# Reading the interface between a minibinder and RsfS

The surface covered by this binder runs across loops, strands and a helix of the ribosomal silencing factor RsfS from Clostridia. At one side, a target loop carries Thr36, Val37 and Leu38. The strands display nonpolar Trp83 and Leu85 beside charged Arg74, Glu76 and Asp87, and the helix offers the rings of Phe103 and Tyr104.

Target sequence: MEINHEKATILANDIQKALDDKKGIDISIISVGRQTVLADYFVLANGTSSTHIKALTDEVEKQLNEKHGILPSRVEGISGRNWVLMDYGSVVVHIFTKEARDFYKLDRLWAESGISHIKTNEQEA

The 77-residue binder meets this surface with its first helix, the loop that follows, and its third helix.

Starting binder sequence: SLEDKVKALNYALSIPKDMSLKERKKRFEIQRNIIYAIENDDEEYDEEEEEYVEDIKSVMKWALSKFKGHVKRLEAQ

Predicted structure:
């Protein structure tokens, strides 16, 4: 009985808003908590350039710090600029170029078995 | 090849929840060994491919470190 998954959903939605505010492209929230220990949600978005990816990253950091007082525990890929990963614990943000996102196909692989819903009223293991 | 490295990345990201502690430690060792193999790979890549290889390595190392922390939290329970 943990409030953390509710907080993860709120956080994922706030990240989506921050990305949208800075014109992030193809923003997707993917429920991954049944498939990996690494997070409850992945939030994916495209930037059009390394500069745009930086702006998206900065906006997510800004809004989450202002609203929740949190910082990412890690940010990876800053020097690469094709893929930035921001680790917020239960939610991990992935910001790609379109080319990199098409190459890695993370949203396709994680959605392979269909849309997962939170089944709080079914109480299934 | 780059395709093989993407498969390794997907393996590193898809860490199942329903493993015993012994199975988790074995999974950690396998993932660590894959990273070492990629780091010691002498395959030649063009400049664009090298950027992808570096991103793959960085994310796999992140996943391994987070997995280690997850295992440590379970042991502390």
């Amino acid at each position: 009985m943990e409030i953390n998954h509710e907080k993860a959903t709120i956080l994922a939605n706030d990240i989506q808003k921050a990305l949208d505010d800075k014109k992030g492209i193809d923003i997707s929230i993917i429920s991954v908590g049944r498939q990996t220990v690494l997070a409850d949600y992945f939030v994916l978005a495209n930037g059009t350039s390394s500069t745009h990816i930086k702006a998206l990253t900065d906006e997510v950091e800004k809004q989450l710090n202002e609203k929740h007082g949190i910082l990412p525990s890690r940010v990876e890929g800053i020097s690469g600029r094709n893929w930035v990963l921001m680790d917020y614990g239960s939610v991990v943000v992935h910001i790609f170029t379109k080319e990199a996102r098409d190459f890695y196909k993370l949203d396709r692989l994680w959605a392979e078995s269909g849309i997962s819903h939170i089944k709080t009223n079914e109480q299934e293991a | 090849s780059l395709e093989d490295k993407v498969k390794a990345l997907n393996y590193a990201l898809s860490i199942p929840k329903d493993m015993s502690l012994k199975e988790r430690k074995k999974r950690f060792e396998i993932q660590r060994n894959i990273i070492y193999a990629i780091e010691n790979d002498d395959e030649e890549y063009d400049e664009e491919e090298e950027e992808y290889v570096e991103d793959i390595k960085s994310v796999m190392k992140w996943a391994l470190s987070k997995f280690k922390g997850h295992v440590k939290r379970l042991e502390a329970q």

Every structure and binding outcome here comes from computation, not experiment. Each mutant is built on and compared with the template, the best design so far.

## 1. Positions 13 and 52

What happens on mutating leucine 13 to arginine and tyrosine 52 to alanine? Predicted affinity is much lower. Binder Arg13 keeps the backbone hydrogen bond to target Thr36, but Ala52 loses the tyrosine's packing against target Asn82, Ala100 and Phe103. Binder Ser58 and Trp62 also let go of target Glu76. Either mutation, or both, could be responsible.

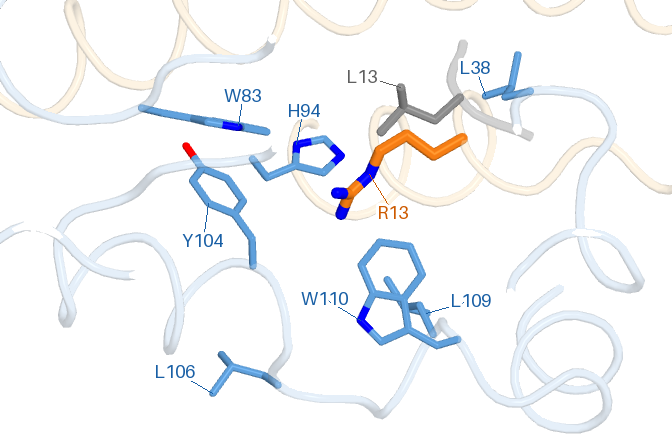
Leucine 13 (gray) to arginine (orange), with target residues in blue, including Leu38, Trp83, Leu106 and Trp110. These views use one predicted model apiece and draw its polar contacts as dashes; the text counts only contacts that most of the models share.

## 2. Position 55

Does aspartate 55 to phenylalanine suit the third helix? Computed binding goes down. Both side chains rest against target Trp83, and some packing is even gained elsewhere, so the contacts do not explain the decline.

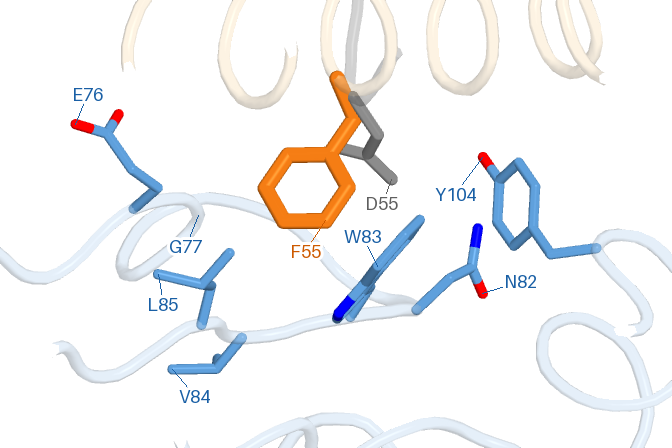
Aspartate 55 to phenylalanine, near target Glu76, Asn82 and Trp83.

## 3. Position 17

In the binder's loop, what does lysine 17 to arginine do? Predicted affinity is about the same. Arginine preserves the hydrogen bond to the backbone of target Gly33, adds another to that of Thr36, and forms a salt bridge with target Asp40. These extra links may merely replace interactions with water. The template keeps lysine.

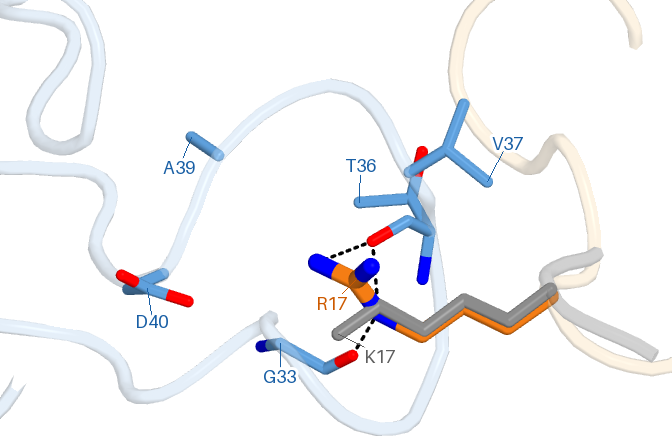
Lysine 17 to arginine, with target Gly33, Thr36, Val37 and Asp40.

## 4. Position 66

How does the third helix respond to lysine 66 to glutamate? Predicted affinity decreases. The lysine forms a salt bridge with target Asp87 and hydrogen bonds to the backbone of target Leu38 and Gly89. Glutamate gives these up and brings a negative charge close to Asp87, which probably repels it.

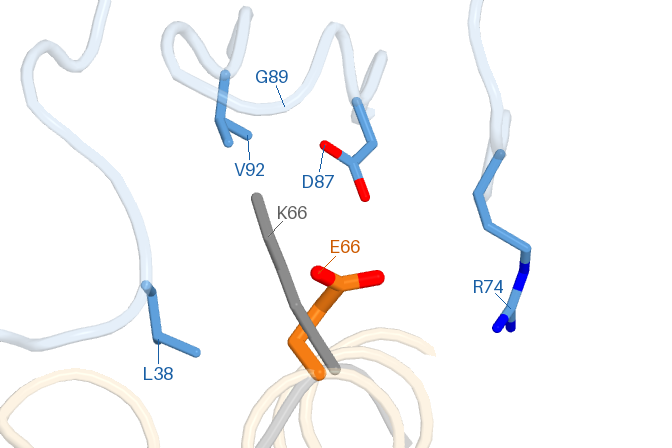
Lysine 66 to glutamate, with target Leu38, Asp87 and Gly89.

## 5. Position 65

What about serine 65 to leucine, one residue earlier? Computed binding is essentially unchanged, and serine stays. Either side chain only grazes target Arg74, so the added nonpolar surface apparently finds little to cover.

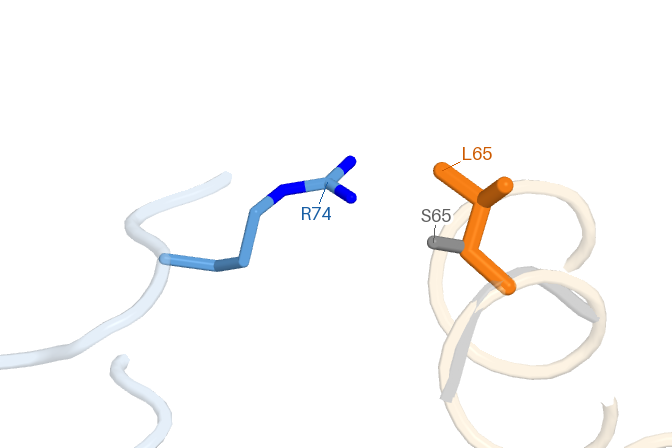
Serine 65 to leucine, beside target Arg74.

## 6. Positions 51 and 62

What follows from glutamate 51 to leucine together with tryptophan 62 to phenylalanine? The pair is predicted to weaken binding. Binder Leu51 cannot make the glutamate's hydrogen bond to target Asn82. Binder Phe62 still lies against target Arg74, Leu85 and Asp87, but no longer reaches Leu38, Glu76 or Val92. Lacking tryptophan's ring NH, it also loses the hydrogen bond to Asp87. Both mutations plausibly contribute.

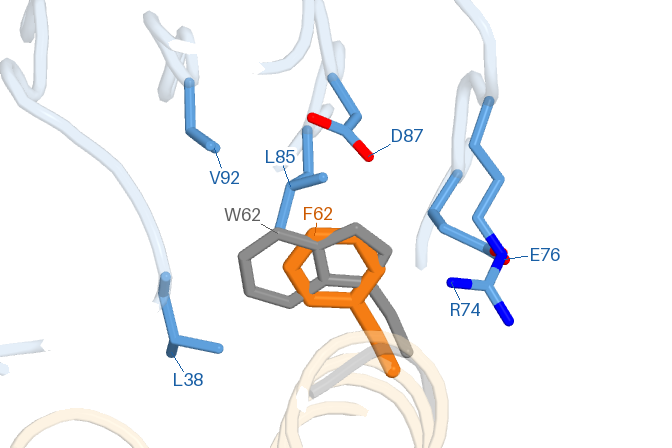
Tryptophan 62 to phenylalanine, among target Leu38, Arg74, Glu76, Leu85, Asp87 and Val92.

## 7. Positions 13 and 55

How does leucine 13 to phenylalanine fare alongside aspartate 55 to serine? The predicted effect is negative. Binder Phe13 reaches target Phe42, Trp83, His94, Leu106 and Trp110, while Ser55 trades packing on target Trp83 for a hydrogen bond to Asn82. However, binder Ile15 and Glu51 lose hydrogen bonds to target Thr36 and Asn82, respectively. The bulky ring may displace its neighbours, though its effect cannot be separated from the serine's.

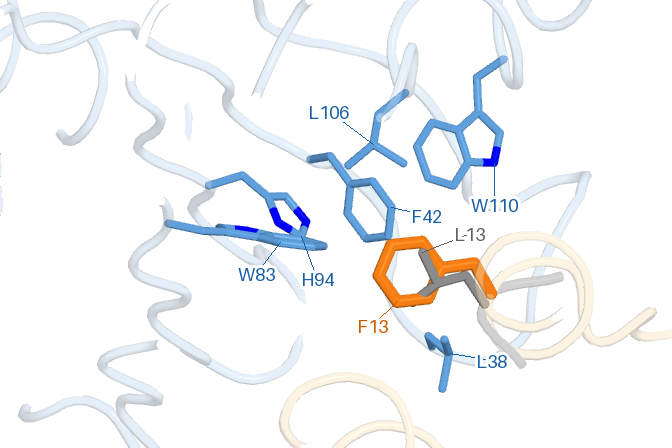
Leucine 13 to phenylalanine, with target Phe42, Trp83, His94, Leu106 and Trp110.

## 8. Position 59

Does valine 59 to isoleucine, in the third helix, make a difference? Predicted affinity holds roughly steady. Both branched, nonpolar side chains sit against target Trp83 and Leu85, and the extra carbon finds no new partner. Valine remains in the template.

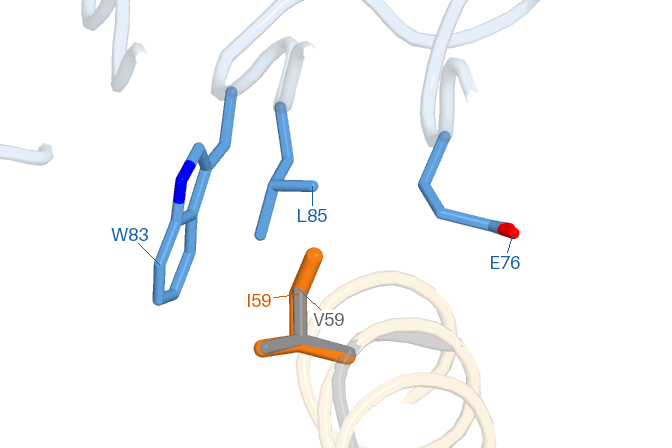
Valine 59 to isoleucine, with target Glu76, Trp83 and Leu85.

## 9. Positions 2 and 13

What if the first helix takes both leucine 2 to alanine and leucine 13 to alanine? Computed binding goes down sharply. In the template, binder Leu2 leans on target Phe103, and Leu13 makes a backbone hydrogen bond to target Thr36. The mutant cannot be placed reliably on the target, so its contacts are unknown. Loss of nonpolar bulk is one possible cause.

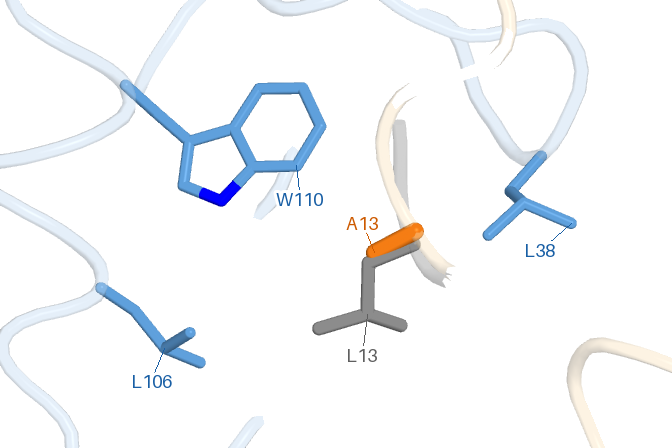
Leucine 13 to alanine, with target Leu38, Leu106 and Trp110.

## 10. Position 13

What does leucine 13 to aspartate do by itself? Predicted affinity decreases greatly. The backbone hydrogen bond to target Thr36 survives, so the contacts alone give no explanation. Target Leu38, Leu106 and Trp110 lie nearby, however, and a charge is probably costly in such oily surroundings. That reading also fits the earlier arginine mutant.

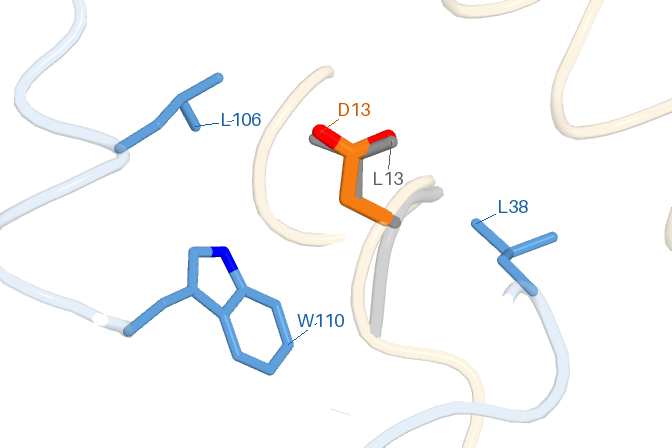
Leucine 13 to aspartate, near target Leu38, Leu106 and Trp110.

## 11. Positions 6 and 52

How does valine 6 to alanine combine with tyrosine 52 to leucine? Predicted affinity is lower. Binder Ala6 loses the valine's contact with target Phe103 and Tyr104. Binder Leu52 gains packing and a backbone hydrogen bond with Tyr104, but leaves target Asn82, Ala100 and Phe103. Together, the smaller side chains seem to cover the target helix less well.

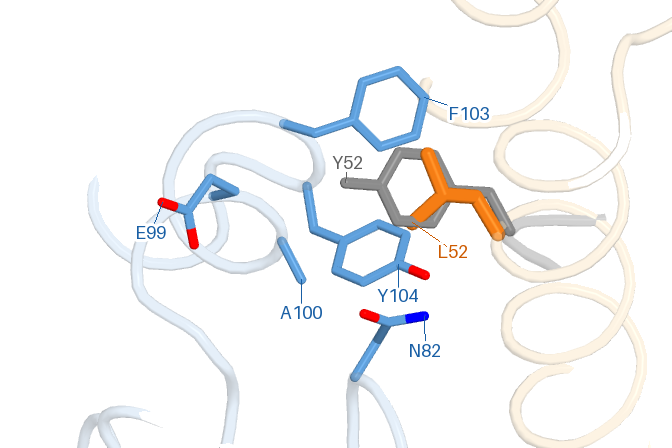
Tyrosine 52 to leucine, with target Asn82, Ala100, Phe103 and Tyr104.

## 12. Positions 52 and 66

Where do tyrosine 52 to isoleucine and lysine 66 to tryptophan lead? The predicted effect is strongly negative. Binder Ile52 touches target Phe103 and Tyr104 but not Asn82 or Ala100. Binder Trp66 lies on target Val37 and Leu38 without the lysine's salt bridge or hydrogen bonds, and binder His70 loses contact with Val37. The new packing apparently cannot repay the combined losses.

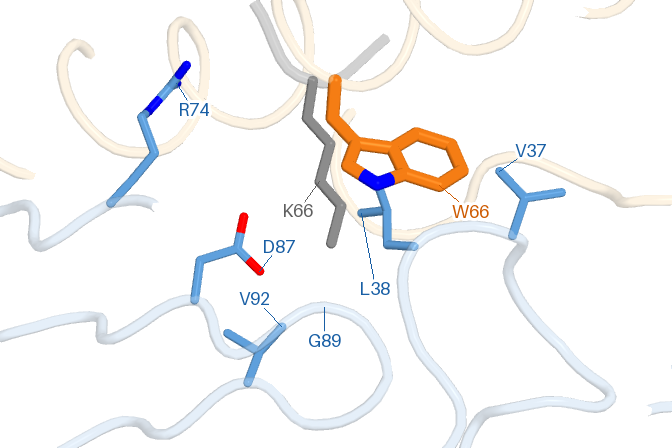
Lysine 66 to tryptophan, with target Val37, Leu38, Asp87 and Gly89.

## 13. Positions 2 and 24

What comes of leucine 2 to asparagine with arginine 24 to glutamine? Computed binding stays about level. Binder Asn2 still meets target Phe103, while Gln24, in the second helix, gives up only a glancing contact with target Val37. Neither original side chain seems essential, but the starting design remains the template.

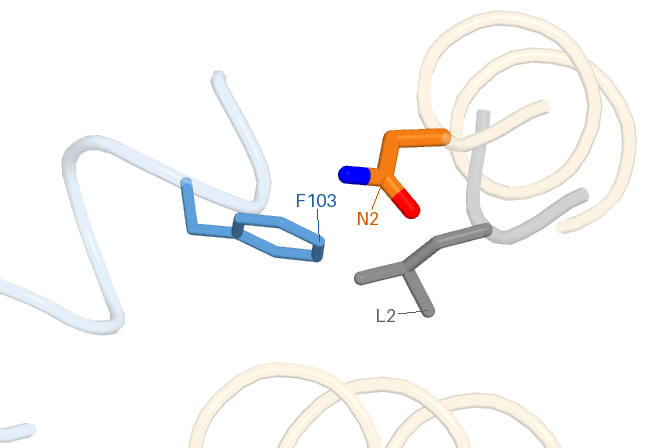
Leucine 2 to asparagine, beside target Phe103.

## 14. Positions 10 and 69

What is the effect of asparagine 10 to tyrosine plus glycine 69 to lysine? Predicted affinity increases. In the first helix, binder Asn10 only brushes target Leu106 and Leu109. Tyr10 packs against both and against target Tyr104, whose backbone it also hydrogen bonds. Binder position 69 has no lasting target contact before or after. The contacts point toward the tyrosine, but lysine could also steady the third helix, and neither is tested alone. Both mutations enter the template.

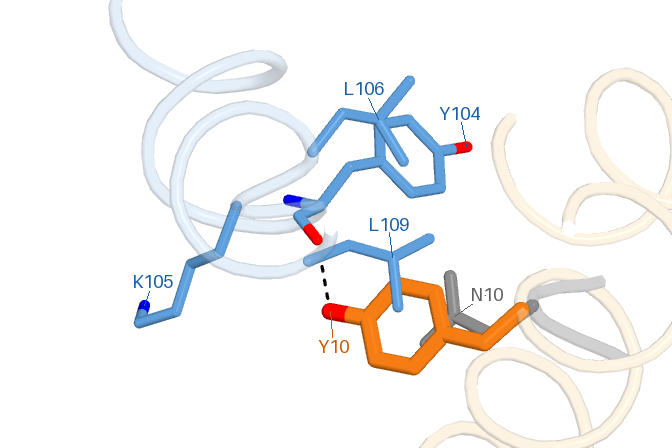
Asparagine 10 to tyrosine, with target Tyr104, Leu106 and Leu109.

## 15. Position 2

On this template, how does leucine 2 to methionine perform? The predicted effect is about neutral. Methionine rests on target Phe103 as leucine does, although binder Val6 loses touch with target Tyr104. The position again appears tolerant, and leucine is retained.

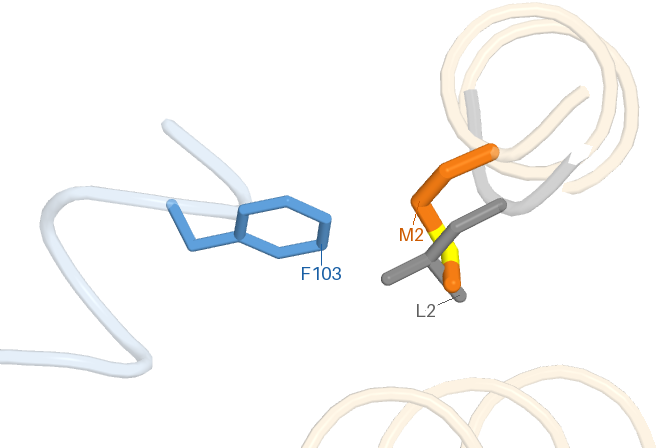
Leucine 2 to methionine, beside target Phe103.

## 16. Position 14

What does serine 14 to valine do in the binder's loop? It is predicted to strengthen binding. Serine only skims target Gln35, Thr36 and Trp110, whereas valine settles against target Leu109 and Trp110. Its methyl groups probably suit this nonpolar patch better than a hydroxyl does. The mutation is carried forward.

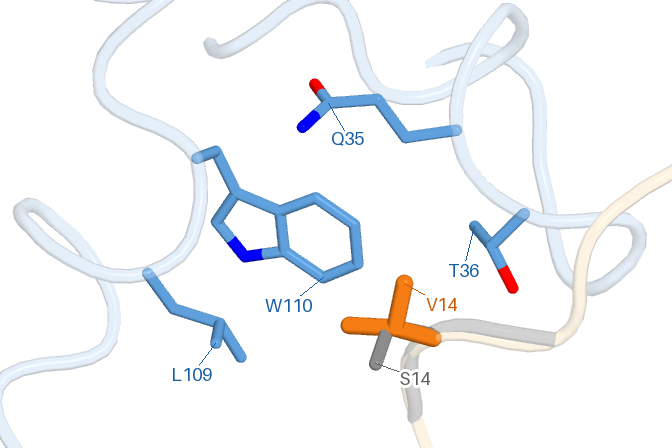
Serine 14 to valine, with target Gln35, Thr36, Leu109 and Trp110.

## What RsfS wants from a binder

The best design combines asparagine 10 to tyrosine, serine 14 to valine and glycine 69 to lysine. Its predicted affinity is much higher than that of the start, and its interface is modelled with confidence.

Final binder sequence: SLEDKVKALYYALVIPKDMSLKERKKRFEIQRNIIYAIENDDEEYDEEEEEYVEDIKSVMKWALSKFKKHVKRLEAQ

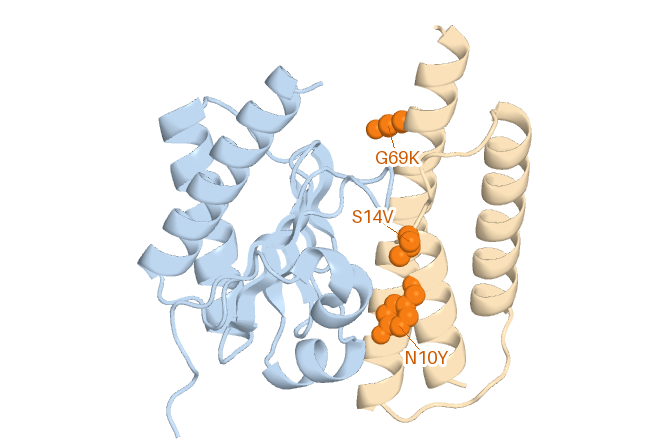
The whole final complex, with the target pale blue, the binder pale orange and side chains that differ from the start as orange spheres.

The predictions favor nonpolar coverage of target Leu106, Leu109 and Trp110, supplied here by aromatic Tyr10, medium-sized Leu13 and compact Val14. Binder Ile15 holds the target loop through packing and backbone hydrogen bonds, though it is never varied. Over the target strands, the predictions favor positive Lys66 opposite target Asp87, accept valine or isoleucine at binder position 59, and prefer aspartate to phenylalanine at 55. Paired mutations also suggest keeping the binder's large, hydrogen-bonding rings, Tyr52 and Trp62, along with nonpolar Val6 and polar Glu51.

The clearest things to avoid are negative charges at binder positions 13 and 66, and shrinking well-packed side chains looks risky. Binder positions 2, 17, 24 and 65 allow some change without predicted gain. Extra contacts alone are not enough: the predictions favor those that reach the target's uncovered nonpolar surface while leaving the existing hydrogen bonds and salt bridge in place.